The binder covered a largely helical, hydrophobic surface of a DUF3077 domain-containing protein from Pseudomonas, with polar and charged residues along its margins. A structure prediction model supplied all the structures and effects described here, and they may not correspond to real binding.

Target sequence: MAGPNWGELLLSIEDFPSALGKQPLSAEQVERLKSIANASSSYSGILNSGISAIGWSIAASADNEDFGIDANEVRNLGWLMQALGKLSQHLSDLHGEAEYRLQHCPRAESPAE

Starting sequence of the three-helix, 70-residue minibinder: NNSGKSMSSASQELLRELVEGHKNPDLRGALARAIKMLEKVGSEDALAVAEVLSDLYDFLEEEVAEAEAQ

This is the structural model for those sequences.
Amino acid sequence: MAGPNWGELLLSIEDFPSALGKQPLSAEQVERLKSIANASSSYSGILNSGISAIGWSIAASADNEDFGIDANEVRNLGWLMQALGKLSQHLSDLHGEAEYRLQHCPRAESPAE
Amino acid sequence: NNSGKSMSSASQELLRELVEGHKNPDLRGALARAIKMLEKVGSEDALAVAEVLSDLYDFLEEEVAEAEAQ
């Protein structure tokens, strides 16, 4: 199964029953939630590493007196890092929400036999 | 009962911010520059980040194109 794309990571949680509503998850929804939980955790970690690397790259560029990074570039990269920080936090929250639903929502499985 | 915010509302606000930022060529350029910086670093971790950000760039390109076609 292909992993979720960015649209799925940003918008899909509404496609699933709320744990507070106690509506069951289908087998397909369980697999989608597992995929979302795995991808959101992985991407959050990757984004955090990326923010660190971007910060380091800015510092290295600023130390080169023959090649300067101008104030507009710094401002725009700063905005980007803020946006990536918000995105990483969203993915952490999504991971927690997906895991919570996997742990607490009932399953729409066959009756006991 | 939940009070205040939902995950859906926060998600939609974040998507709107990202799309609006991507419409601005300076901010779109900042994302592209970050990808190129990471590719220049070239470590396995930096390349993984560059790949994730490249996918985000392409996704936002599609979202902006869709919004401007409206």

The first mutant, L14F, replaced a leucine in binder helix 1 that rested against target Lys86, Leu87 and His90. The predicted effect was strongly negative. Phe14 lost His90, and binder Phe59 lost target Leu10, suggesting that the rigid ring fitted poorly enough to disturb packing elsewhere.

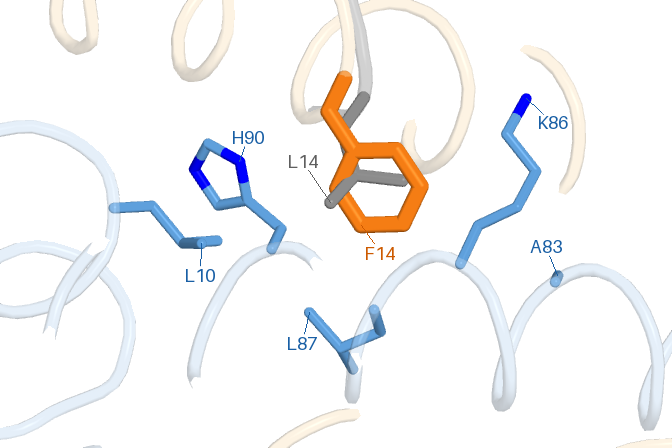
L14F near target Leu10, Lys86, Leu87 and His90, with the old side chain gray, the new one orange and target residues blue. In every panel, a dashed line is a polar contact in that particular model; the text follows the consensus of the predictions, so the two can differ.

D26Y changed a helix 2 aspartate that only grazed target Asn76. The calculation disfavored it. The tyrosine made equally marginal contact, so the interface offered no clear explanation for the decline.

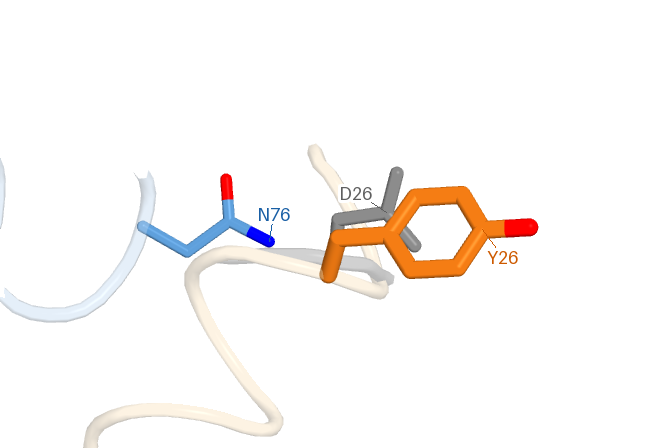
D26Y beside target Asn76.

L14F was then paired with E17R, in helix 1, where the leucine touched target Lys86, Leu87 and His90 and the glutamate formed a salt bridge with Lys86. The pair was heavily disfavored, and the model could not place the binder reliably. Arginine could repel Lys86, but L14F had been damaging alone, leaving the contribution of E17R uncertain.

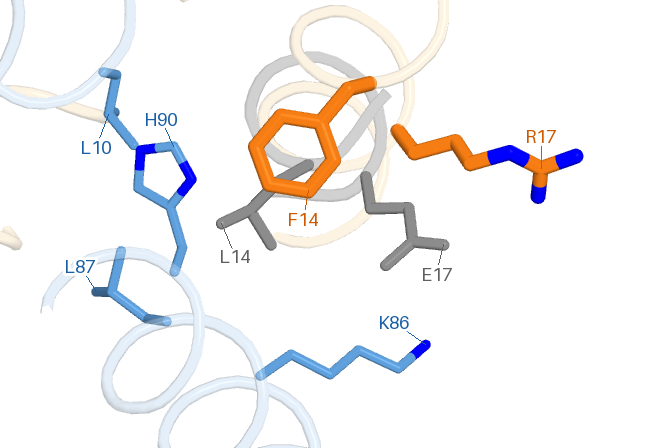
L14F and E17R overlaid on the earlier design's pose, with target Lys86, Leu87 and His90.

In S11H, the helix 1 serine being replaced had made only light contact with target Leu10 and His90. The predicted effect was negative. Although histidine reached Leu10 and Leu94, its bulky, polar ring may have been awkward to bury between leucines.

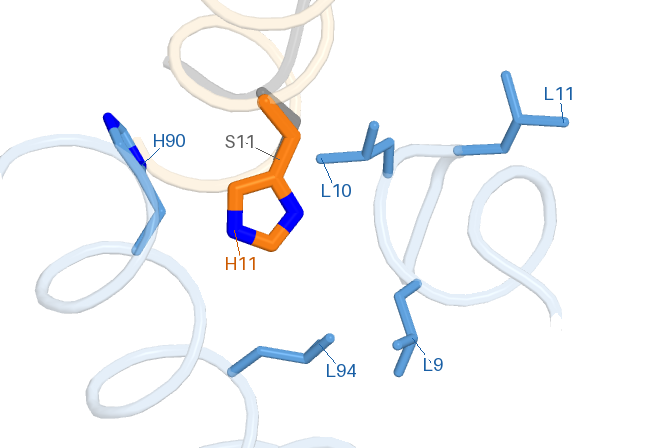
S11H among target Leu10, His90 and Leu94.

L27M altered a helix 2 leucine lying against target Asn76 and Trp79. The calculation favored this mutant, which became the incumbent. Met27 kept Trp79 but released Asn76, while binder Phe59 lost target Leu10. With no contact gained, the cause was unclear, though a flexible thioether may sit more comfortably against the indole.

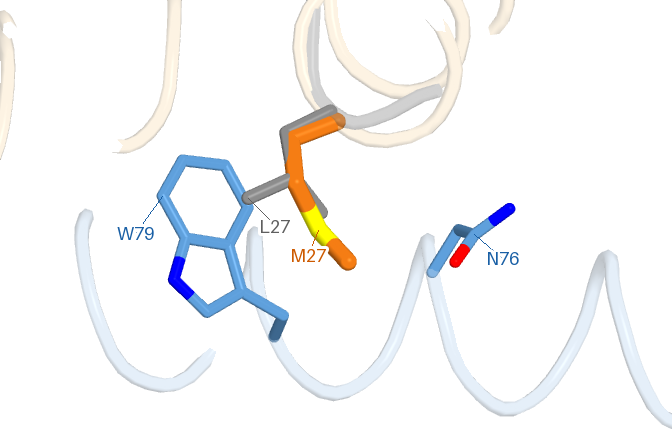
L27M with target Asn76 and Trp79.

V52F concerned a helix 3 valine nestled among target Trp6, Tyr43 and Ile46. Its predicted effect was sharply negative. Phe52 additionally reached Leu47, and binder Phe59 recovered target Leu10. However, binder Leu53 lost target Leu84, and binder Ser11 lost a hydrogen bond to the Leu10 backbone. The ring probably overfilled the site and shifted the binder.

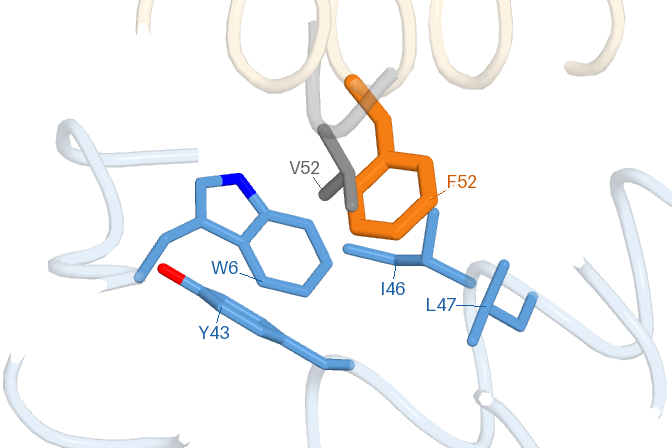
V52F surrounded by target Trp6, Tyr43, Ile46 and Leu47.

L14M returned to binder Leu14, which in the incumbent touched target Leu87 and His90. The predicted effect was positive, and the mutation was kept. Met14 retained both partners and extended to Leu10. Nearby, binder Ser6 gained a hydrogen bond to target Asp15, and binder Met7 traded target Ile13 and Asp93 for Phe16 and Leu33, although the bond from Ser11 to the Leu10 backbone disappeared. An unbranched, pliable chain apparently fitted where phenylalanine had not.

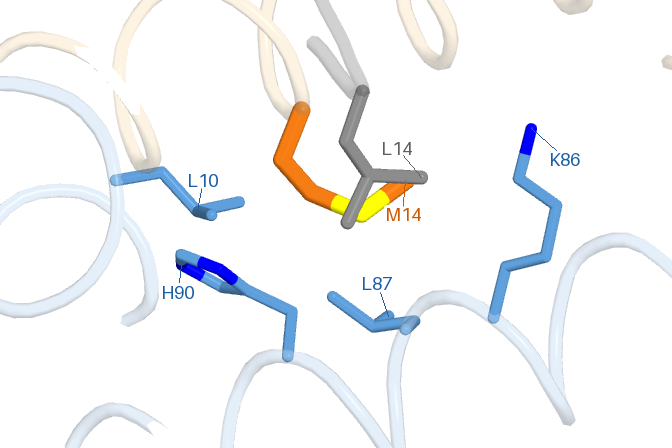
L14M with target Leu10, Leu87 and His90.

The next mutant combined K5M, at a loop lysine that brushed target Asp93, with D55N, at a helix 3 aspartate on the edge of target Trp6. The predicted effect was neutral, and the incumbent stayed. Met5 found no stable partner and Asn55 remained marginal, consistent with both positions being peripheral.

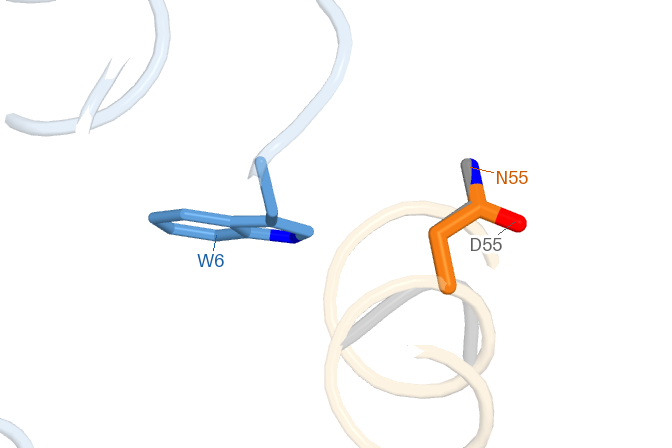
D55N next to target Trp6.

R33L and V49A were made together. In helix 2, Arg33 had formed a salt bridge with target Glu73; in helix 3, Val49 had pressed against target Ile46, Ser49 and Gly50. This combination was favored by the calculation and became the incumbent. Leu33 lay against Glu73 and Leu77, while Ala49 only skimmed Ile46 and Gly50. Binder Leu38 now met target Gly50 and Ile54, and binder Val41 met target Trp56. The smaller residue at 49 may have let helix 2 settle closer, but this mutant alone could not separate the two mutations.

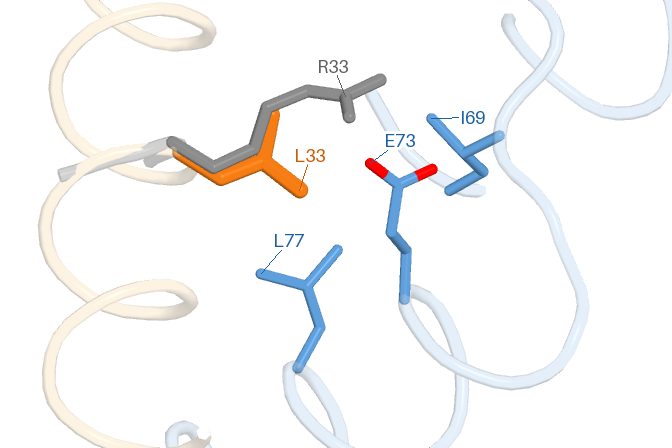
R33L near target Ile69, Glu73 and Leu77.

S8P and L18F both fell in helix 1, where Ser8 touched target Glu14 and Asp15 and Leu18 was at the fringe of target Leu10 and Leu87. The calculation showed no real preference, and neither was kept. Pro8 contacted Ile13 and Glu14, and Phe18 lay against Ala83, Leu84 and Leu87. Gains, including a hydrogen bond from binder Gln12 to target Glu14, were perhaps offset as binder Ser6 lost target Asp15 and binder Met7 lost target Phe16 and Ile36.

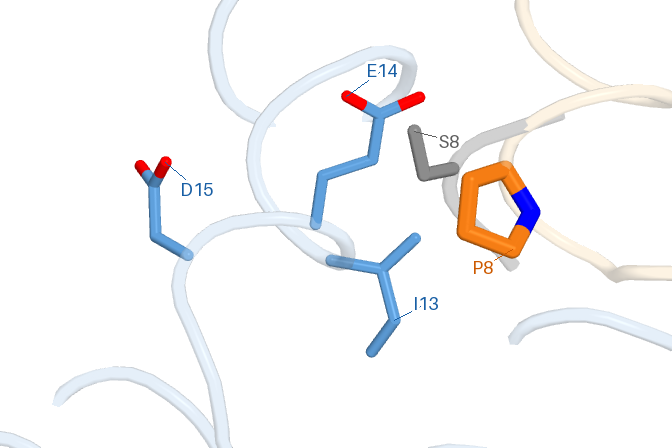
S8P beside target Ile13, Glu14 and Asp15.

M37S and K40S shortened two helix 2 residues: the methionine had covered target Ser57, Ile58 and Leu77, and the lysine had leaned on target Phe67. Together their predicted effect was negative. Ser37 hydrogen-bonded to Ser57, Ser40 had no lasting contact, and binder Asp26, Met27 and Ala30 also lost packing. One polar bond probably could not replace the buried nonpolar surface, though the individual costs were not resolved.

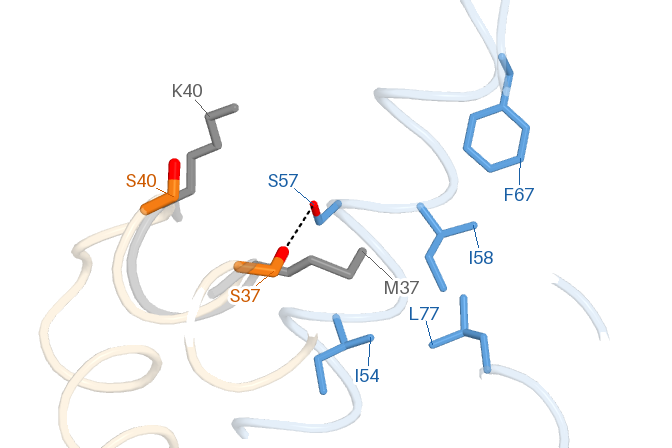
M37S and K40S with target Ser57, Ile58, Phe67 and Leu77.

L31Y enlarged a helix 2 leucine in contact with target Leu80. The prediction was essentially unchanged, so the incumbent stood. Tyr31 still touched Leu80, while binder Met14 gained target Lys86 and binder Ala30 lost target Leu77. The site seemed to accept the ring without rewarding it.

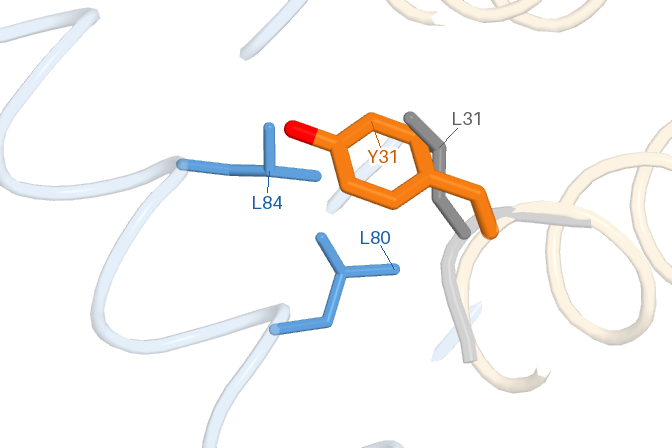
L31Y near target Leu80 and Leu84.

K40R exchanged the binder lysine resting on target Phe67 for another long, positively charged residue. It was neither favored nor disfavored, and was not retained. Arg40 made only glancing contact with Phe67, suggesting that close packing there mattered little.

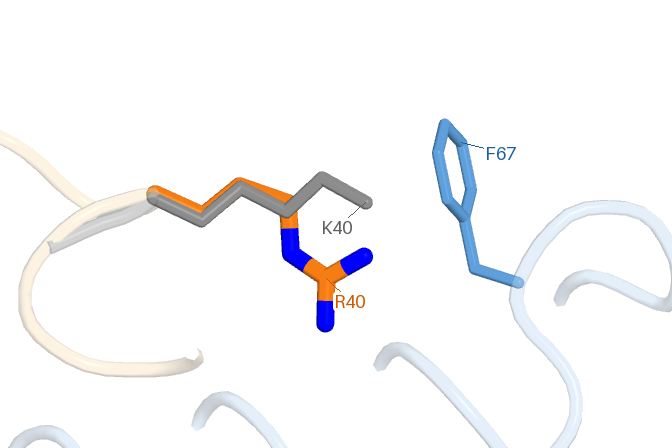
K40R beside target Phe67.

L33R restored the original arginine in place of the binder leucine touching target Glu73 and Leu77. The predicted effect was negligible, and Leu33 stayed. Arg33 lay against Leu77 without re-forming the salt bridge. Because the improvement survived this reversal, V49A was its likelier source.

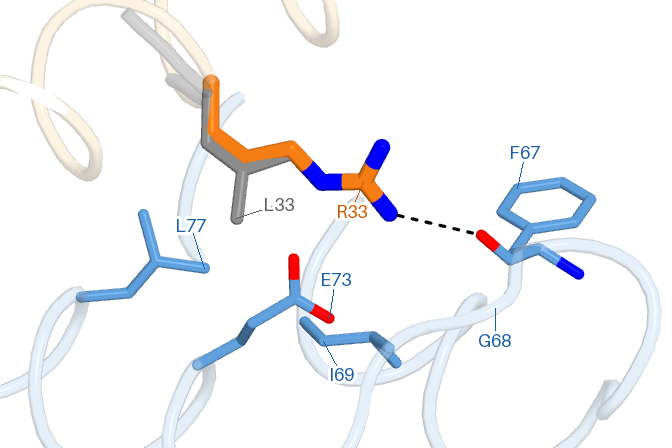
L33R with target Phe67, Glu73 and Leu77.

S8K revisited the binder serine next to target Glu14 and Asp15. The calculation placed it level with the incumbent, which was retained. Lys8 touched Ile13 and Glu14 but formed no salt bridge. Since proline had also been tolerated in a double mutant, this position appeared permissive.

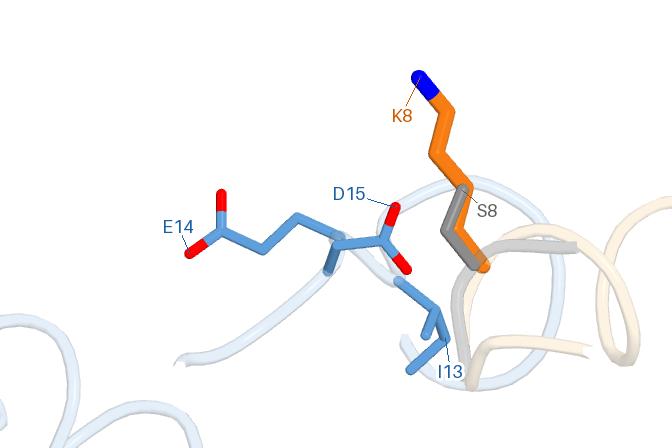
S8K near target Ile13, Glu14 and Asp15.

A34M and L53K replaced a helix 2 alanine facing target Ile54 and a helix 3 leucine facing target Leu84. The predicted effect was severely negative, and no dependable binding arrangement emerged. Methionine may have crowded a tight junction, and lysine may have buried a charge among hydrophobic residues; either could have been responsible.

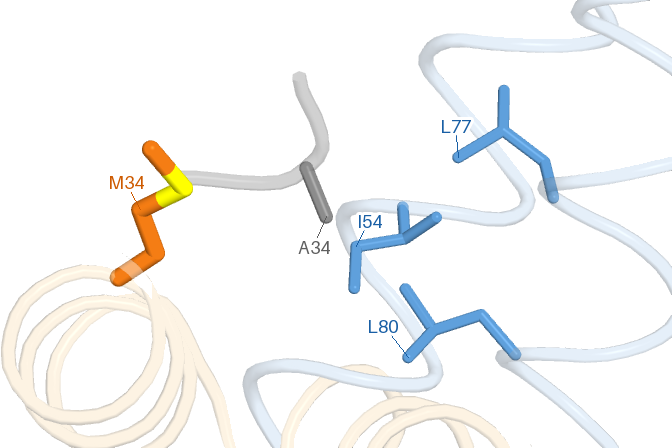
A34M overlaid on the earlier design's pose, with target Ile54, Leu77 and Leu80.

The best design overall carried L14M, L27M, R33L and V49A. The calculation strongly favored it over the starting binder and modelled its interface with confidence.

Final sequence: NNSGKSMSSASQEMLRELVEGHKNPDMRGALALAIKMLEKVGSEDALAAAEVLSDLYDFLEEEVAEAEAQ

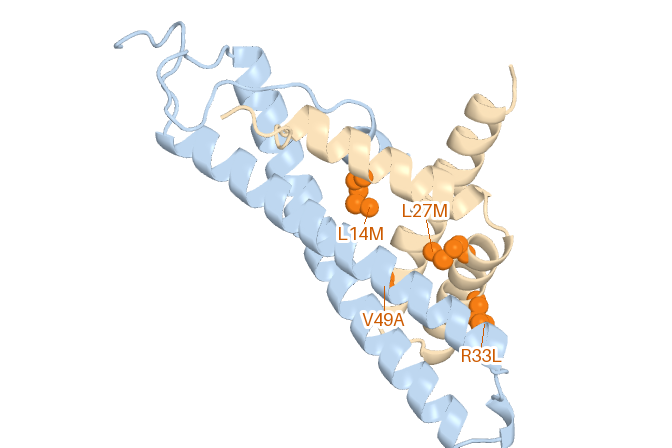
The final complex, with the target pale blue, the binder pale orange and side chains that differ from the start as orange spheres.

For this target, the predictions favored a closely fitted hydrophobic face across all three binder helices. Methionine suited position 14, against target Leu10, Leu87 and His90, and position 27, against target Trp79 and Leu80. Small or compact side chains were preferred at 11, near target Leu10 and His90, at 52, among target Trp6, Tyr43 and Ile46, and probably at 49, opposite target Gly50. Double mutants gave less direct support for keeping Ala34, Met37 and Leu53 against target Ile54, Ile58 and Leu84, respectively. Binder Met7, Leu56 and Phe59 and the salt bridge from binder Glu17 to target Lys86 also contributed to the modelled interface, but were never tested individually. Binder positions 5, 8, 18, 31, 33 and 55 tolerated the alternatives tried, and 40 accepted arginine. The calculation disfavored aromatic rings at 11, 14, 26 and 52, even where they reached additional target residues, and the double mutants cautioned against introducing polar or charged side chains into the hydrophobic center.